Engineer: The target is a DUF1488 domain-containing protein from Cupriavidus, possibly a single domain of it. The site spans strands, neighbouring loops and a helical patch.

Target sequence: MSTAFLIFNPAPSEDGEQIGFSIAANGEDRSGFVSRSALDELAQGQIGSHLDIFERNLDRIQEVALQKWSEDPSLNPLMLGDHDF

Starting nanobody: EVQLVESGGGLVEAGGSLRLSCVASGLTTSNYALAWFRQVPGQEREFVSHIRWSSGSTYYADSVKGRFTISRDNAKNAMYLQMNELKPDDTAVYYCAAIAFDPGSGPFGRVIWFWGQGTQVTVSS

Analyst: Every structure and outcome here is computed, with nothing measured in a lab. Numbering runs sequentially along each chain, without an antibody scheme. Swaps are always in the binder, which starts with no reliable placement on the target.

Engineer: How does A33I+S105Y+G106R affect binding?

Analyst: Unfavourably: predicted binding suffers. The swaps add bulk to CDR1 and an aromatic ring and a charge to CDR3. Neither version docks convincingly, so contacts cannot explain the drop.

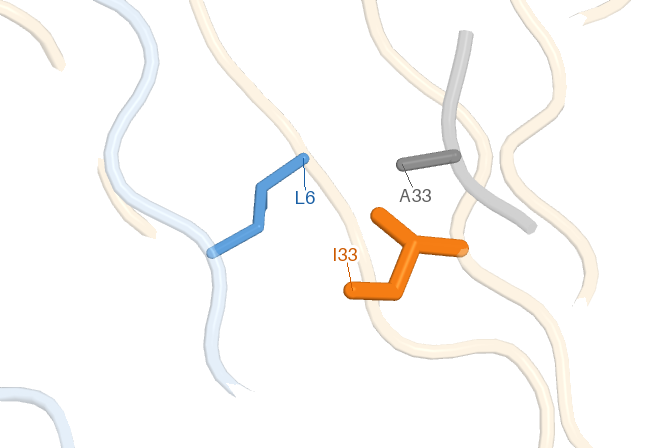
A33I is shown near target L6, with the old side chain gray, the new one orange and target residues blue. Only one of the repeated predictions is pictured each time, with dashes for its possible hydrogen bonds; a bond that most other predictions lack is treated as absent in the text.

Engineer: Will S57R+Y59F+F101I+W113F let the binder engage more strongly?

Analyst: No, less strongly, by prediction. CDR2 gains a charge and loses hydroxyls, while two CDR3 aromatics shrink. There is still no dependable pose to interpret.

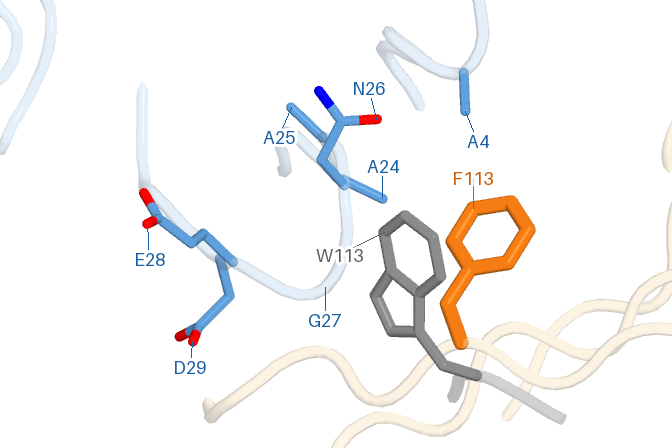
W113F is shown with target A4 and the stretch from A24 to D29.

Engineer: Does it bind better with F108G?

Analyst: No, it is predicted to bind about the same. Without its ring, this CDR3 position lightly brushes target N9 and S22. The starting sequence remains the best design so far.

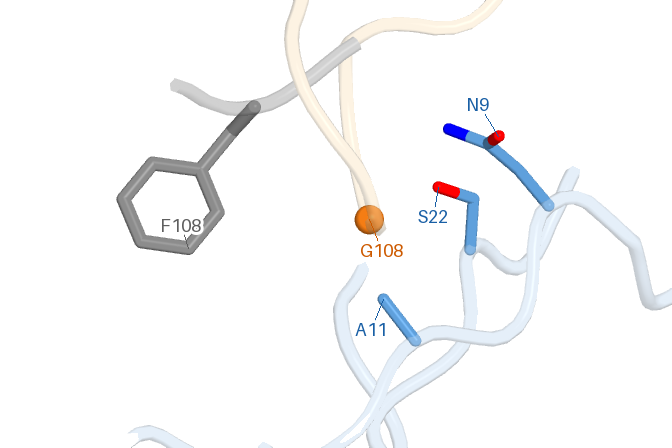
F108G is shown near target N9, A11 and S22, with the old binder laid onto the new pose.

Engineer: What is the effect of A33V+P107T?

Analyst: Favourable: modelled binding improves, making this the best design so far. A defined pose appears, with V33 in CDR1 against target L6 and F8, two hydrophobic strand residues. T107 in CDR3 only grazes target E14. Valine may supply useful nonpolar surface, or losing proline may free the loop, but the two effects cannot be separated.

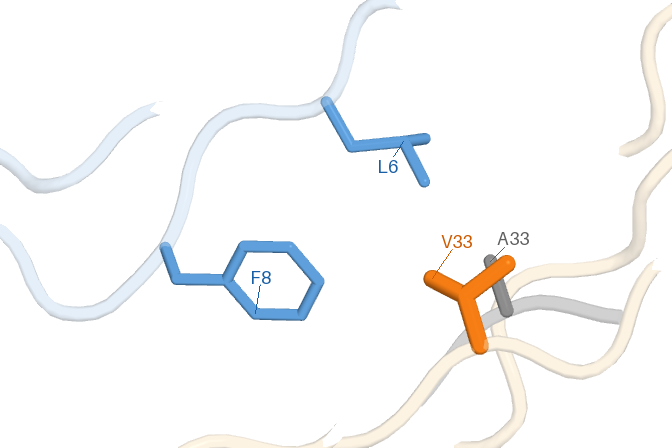
A33V is shown with target L6 and F8.

Engineer: From there, will V33A+Y59F+F108P+V111A make it engage more strongly?

Analyst: Yes, more strongly in the prediction, and all four swaps carry forward. The pose shifts. The restored A33 keeps target L6 but loses F8, while F59 in CDR2 gains a hydrophobic contact with L66 on the target's helix. In CDR3, F108 has a backbone hydrogen bond to target N9 and lies against A11, G20 and F33; P108 instead rests on target D29, R30 and S31. A111 keeps target F8 but gives up A24 and D29.

Elsewhere, binder S57 gains a hydrogen bond to target D59, the D102 backbone bonds to target N9, and binder F101 trades target N9 for L6. Binder F47 and I99 lose target S2 and F8, respectively. The benefit may lie in this whole rearrangement.

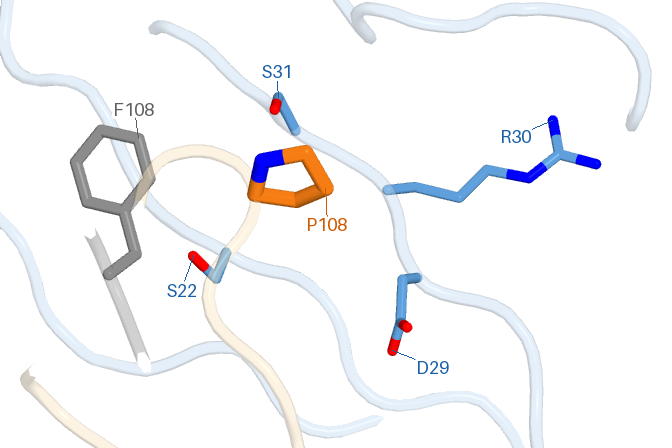
F108P is shown with target S22, D29, R30 and S31, with the old binder laid onto the new pose.

Engineer: Does that design bind better with T107G+P108F+A111V+I112N?

Analyst: No, predicted binding is far worse, and the pose becomes uncertain. T107 and I112 make little contact, whereas P108 meets target D29 through S31 and A111 meets target F8. Larger side chains at those two positions may no longer fit the shifted arrangement.

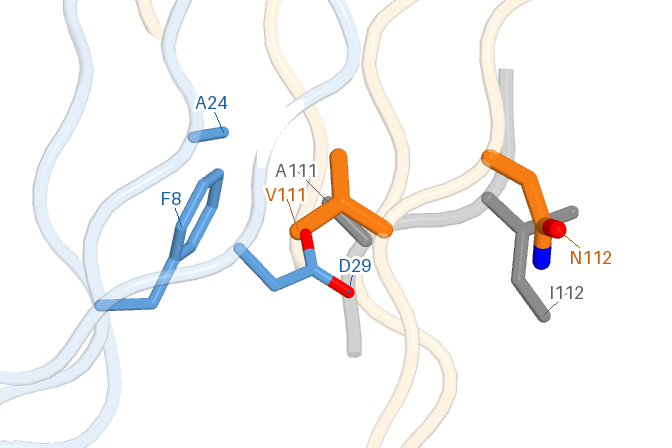
A111V+I112N is shown with target F8, A24 and D29.

Engineer: Characterise the effect of F101L+A111G.

Analyst: Very unfavourable: expected binding falls sharply, with no clear docking. Binder F101 covers target L6 and F8, and A111 also touches that F8. Trimming both probably leaves too little nonpolar surface on this patch.

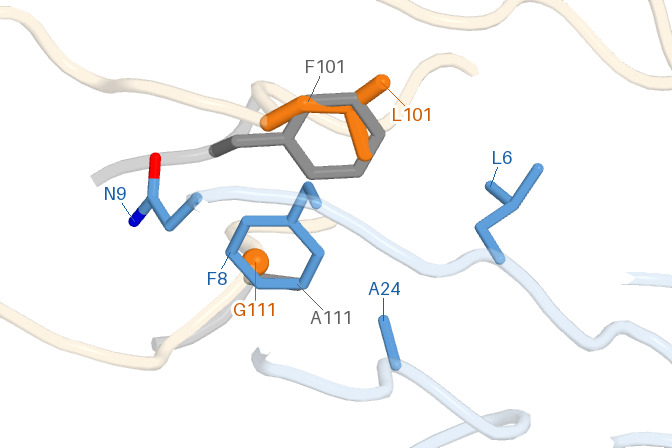
F101L+A111G is shown with target L6, F8, N9 and A24.

Engineer: Will S57E+P103G+A111V strengthen engagement?

Analyst: No, it is modelled as much weaker, without a settled pose. Glutamate replaces the serine that bonds to target D59, plausibly setting two negative charges together. Glycine may also loosen CDR3 near target N9, and valine may crowd target F8.

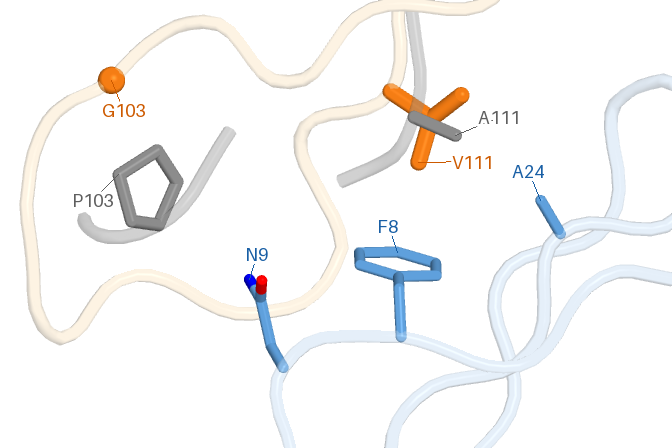
A111V+P103G is shown with target F8, N9 and A24, with the variant laid onto the earlier pose.

Engineer: Is binding better with N31R+F59E+F101L+P103G?

Analyst: No, far worse by prediction, and no reliable pose remains. Binder N31 and P103 only skim target N9. The likelier costs are putting a charge against target L66 and removing the ring that covers target L6 and F8.

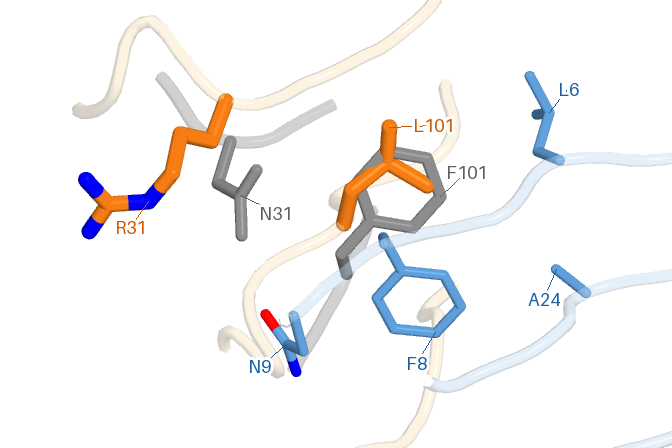
F101L+N31R is shown with target L6, F8, N9 and A24.

Engineer: What does P103S alone do?

Analyst: It is neutral: predicted binding is essentially unaltered, and the swap is not kept. Serine brushes target N9 just as proline does, suggesting that the rigid ring is dispensable here.

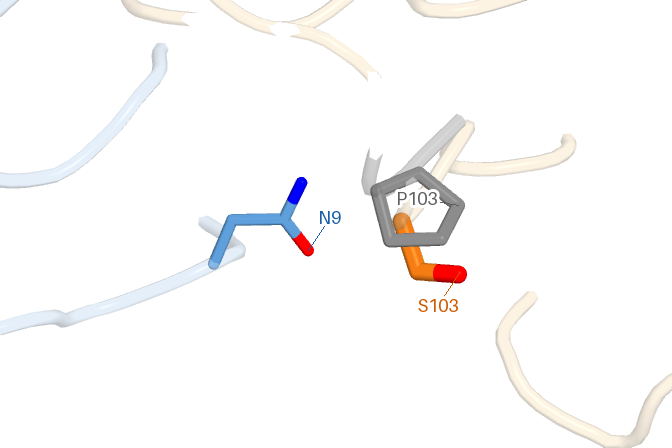
P103S is shown beside target N9.

Engineer: Will S30D+P103D+R110S+A111V give a stronger hold?

Analyst: No, a much weaker one is expected, with no trustworthy placement. Binder S30 has no steady contact, and P103 very little. Removing R110's positive charge near target D29 while adding two acids may be unfavourable, and valine again enlarges the side chain facing target F8.

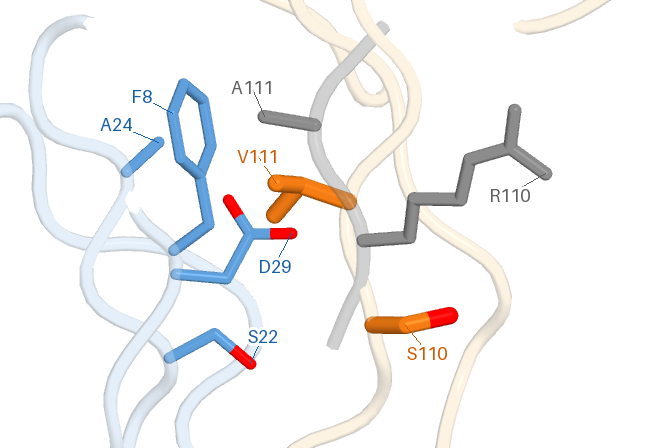
A111V+R110S is shown with target F8, S22, A24 and D29.

Engineer: Does it bind better with A33I+F59Y+A111V?

Analyst: No, computed binding is far worse, and the docking is unresolved. These positions meet target L6, L66 and F8, respectively. Each swap adds size, and tyrosine brings a hydroxyl to a nonpolar contact, so the interface may be overfilled.

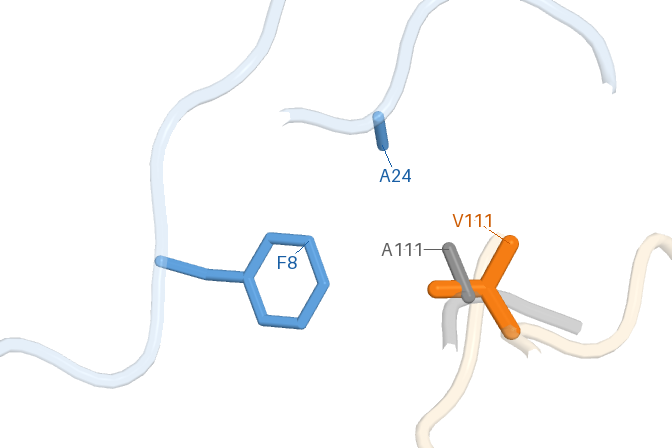
A111V is shown with target F8 and A24, with the variant laid onto the earlier pose.

Engineer: How would you characterise H50W+G109K+W113Y?

Analyst: Unfavourable: predicted binding suffers, though a pose survives. In CDR2, W50 keeps histidine's contact with target L6, adds A4 and Q62, and bonds to the A4 backbone. Binder F47 also gains target S2, and the A111 backbone bonds to target D29.

However, K109 loses glycine's backbone bond to target S22, and Y113 only grazes the target where tryptophan rests on its N26. Binder S57 loses its bond to target D59, and P108 leaves target R30. The new contacts apparently do not repay those losses.

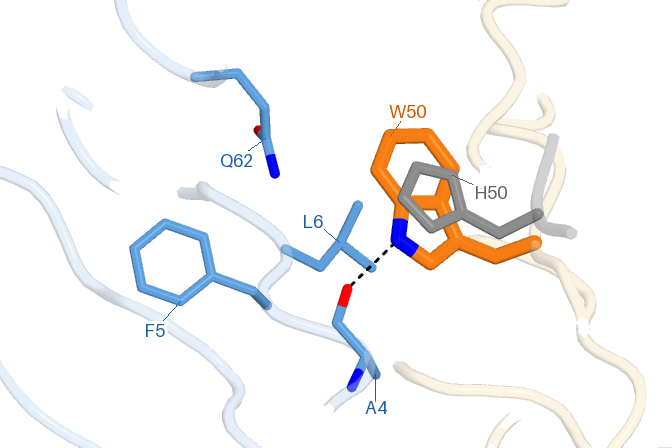
H50W is shown with target A4, F5, L6 and Q62.

Engineer: Will A33S+S57K+F101I+P108F let it engage more strongly?

Analyst: No, far less strongly in the prediction, with no definite pose. Lysine might seem suited to target D59, but it is much longer than the serine bonding there. The other swaps alter packing on target L6, F8 and D29 through S31, so the cause is unclear.

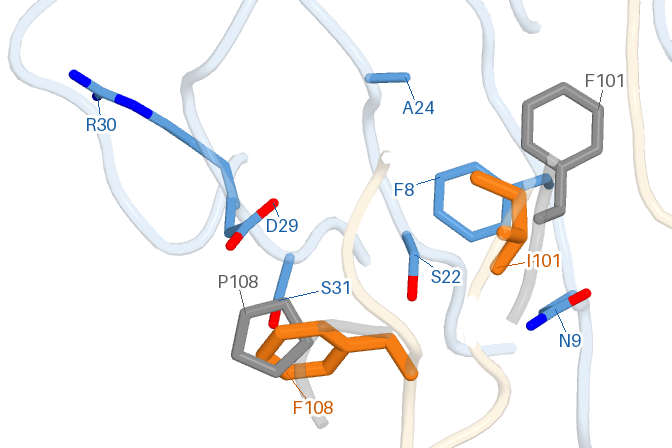
P108F+F101I is shown with target residues including F8, S22 and D29 through S31, with the variant laid onto the earlier pose.

Engineer: Does I99Y+F101E+T107Y make it bind better?

Analyst: No, modelled binding is far worse, and the binder cannot be placed reliably. Its I99 and F101 both lie on target L6, where a bulkier ring and a carboxylate plausibly fit poorly. Tyrosine also adds bulk where T107 skims target S31.

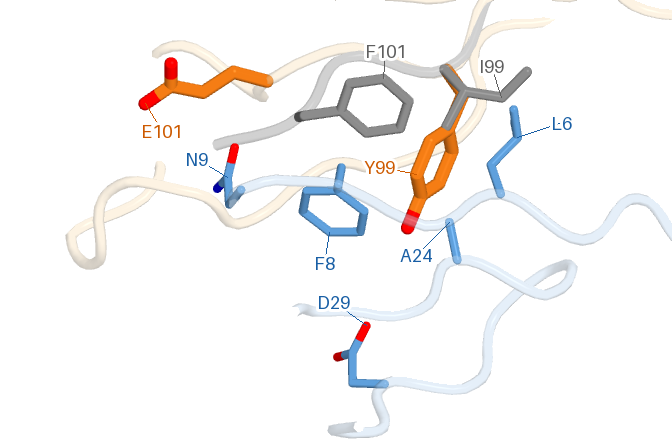
I99Y+F101E is shown with target L6, F8, N9, A24 and D29, with the variant laid onto the earlier pose.

Engineer: What is the effect of R52Y+G109H+R110V+A111W?

Analyst: Strongly unfavourable: predicted binding drops steeply, leaving no clear pose. R52 in CDR2 lies along target L6 and L58 and hydrogen-bonds to target Q62 and the I7 backbone. Tyrosine is unlikely to do all of that. The CDR3 swaps may also disturb contacts with target S22 and F8.

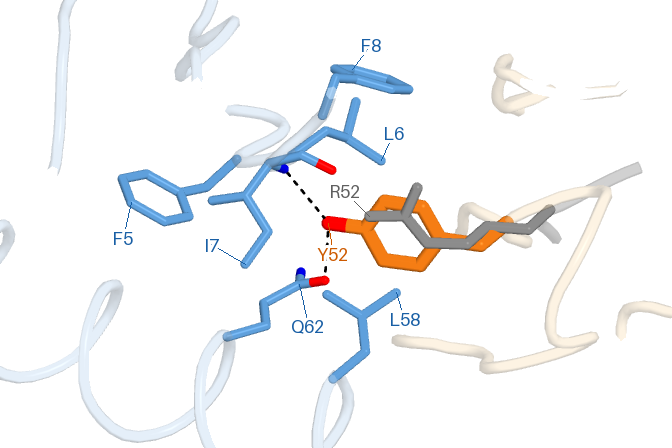
R52Y is shown with target F5 through F8, L58 and Q62.

Engineer: Will F59Y+P103E+T107G+A111V tighten engagement?

Analyst: No, it is expected to be much weaker, and the placement is uncertain. P103 and T107 touch the target only lightly, so suspicion falls again on the hydroxyl near target L66 and the valine near target F8, though neither is tested alone.

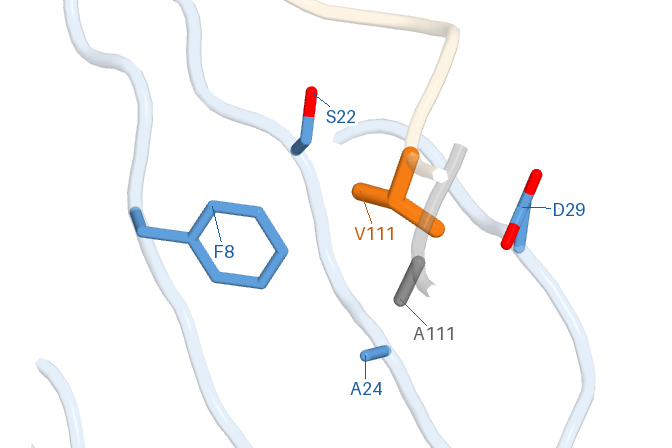
A111V is shown with target F8, S22, A24 and D29.

Engineer: Does it bind better with L34M?

Analyst: Yes, predicted binding is better, and this becomes the best design so far. Neither residue at this CDR1 position steadily touches the target, so contacts do not explain it. Methionine might adjust the packing beneath the loop.

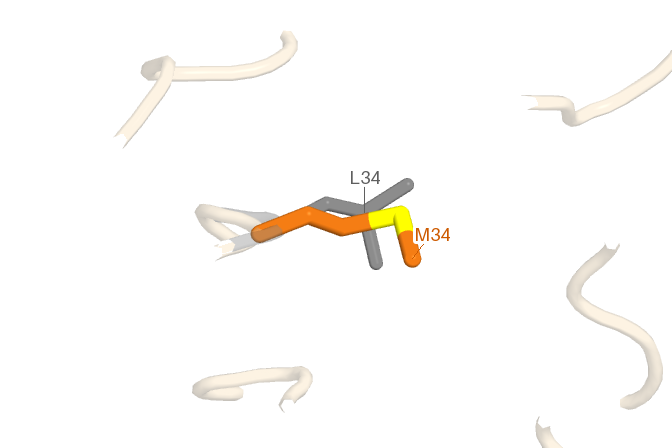
L34M is shown with no target residue close enough to draw.

Engineer: With M34 in place, what does P103S+P108G+I112S do?

Analyst: It is favourable: predicted binding improves, and the swaps are kept. S103 still only brushes target N9, and position 112 still has no steady contact. G108 exchanges proline's packing for backbone hydrogen bonds to target S22 and S31. Target N9 gains bonds from the binder's D102 side chain and its G104 and G106 backbones.

Glycine may let CDR3 settle closer, but it shares this design with two other swaps. It also brings no predicted gain in the starting sequence, so any benefit seems to depend on its surroundings.

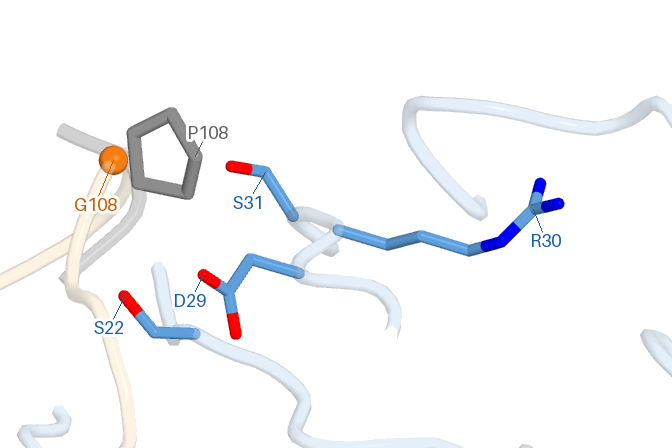
P108G is shown with target S22, D29, R30 and S31.

Engineer: Which design is best overall?

Analyst: That one, which differs from the start by L34M+Y59F+P103S+P107T+F108G+V111A+I112S. Its predicted binding is far better, and its interface is confidently modelled.

Final sequence: EVQLVESGGGLVEAGGSLRLSCVASGLTTSNYAMAWFRQVPGQEREFVSHIRWSSGSTFYADSVKGRFTISRDNAKNAMYLQMNELKPDDTAVYYCAAIAFDSGSGTGGRASWFWGQGTQVTVSS

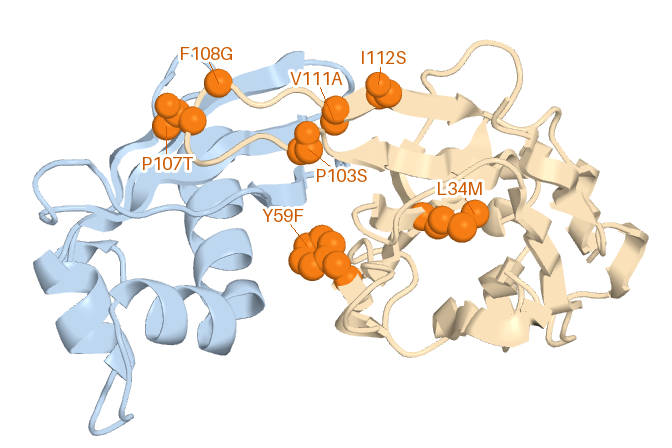
The whole final complex is shown with the target pale blue, the binder pale orange and side chains that differ from the start as orange spheres.

Engineer: What does this target want from a binder?

Analyst: The predictions favour a closely fitted cover over target L6 and F8: aromatic F101, aliphatic I99, H50, and small A33 and A111. Along the target's helix, they favour binder R52 bonding to Q62, a short polar S57 bonding to D59, and a nonpolar F59 against L66. The binder's aromatic F37, F47 and W113 gather around target A4.

They also favour a glycine-rich CDR3, whose G104, G106, G108 and G109 backbones bond across target N9, S22 and S31. Binder D102 adds bonds to that N9, R110 forms a salt bridge with target D29, and M34 seems to help indirectly.

Designs that replace F101, enlarge A111 or G109, or put a charge at binder position 57 or 59 all have weaker predicted binding. Those swaps always come with others, so they are best avoided even though their individual costs are unknown.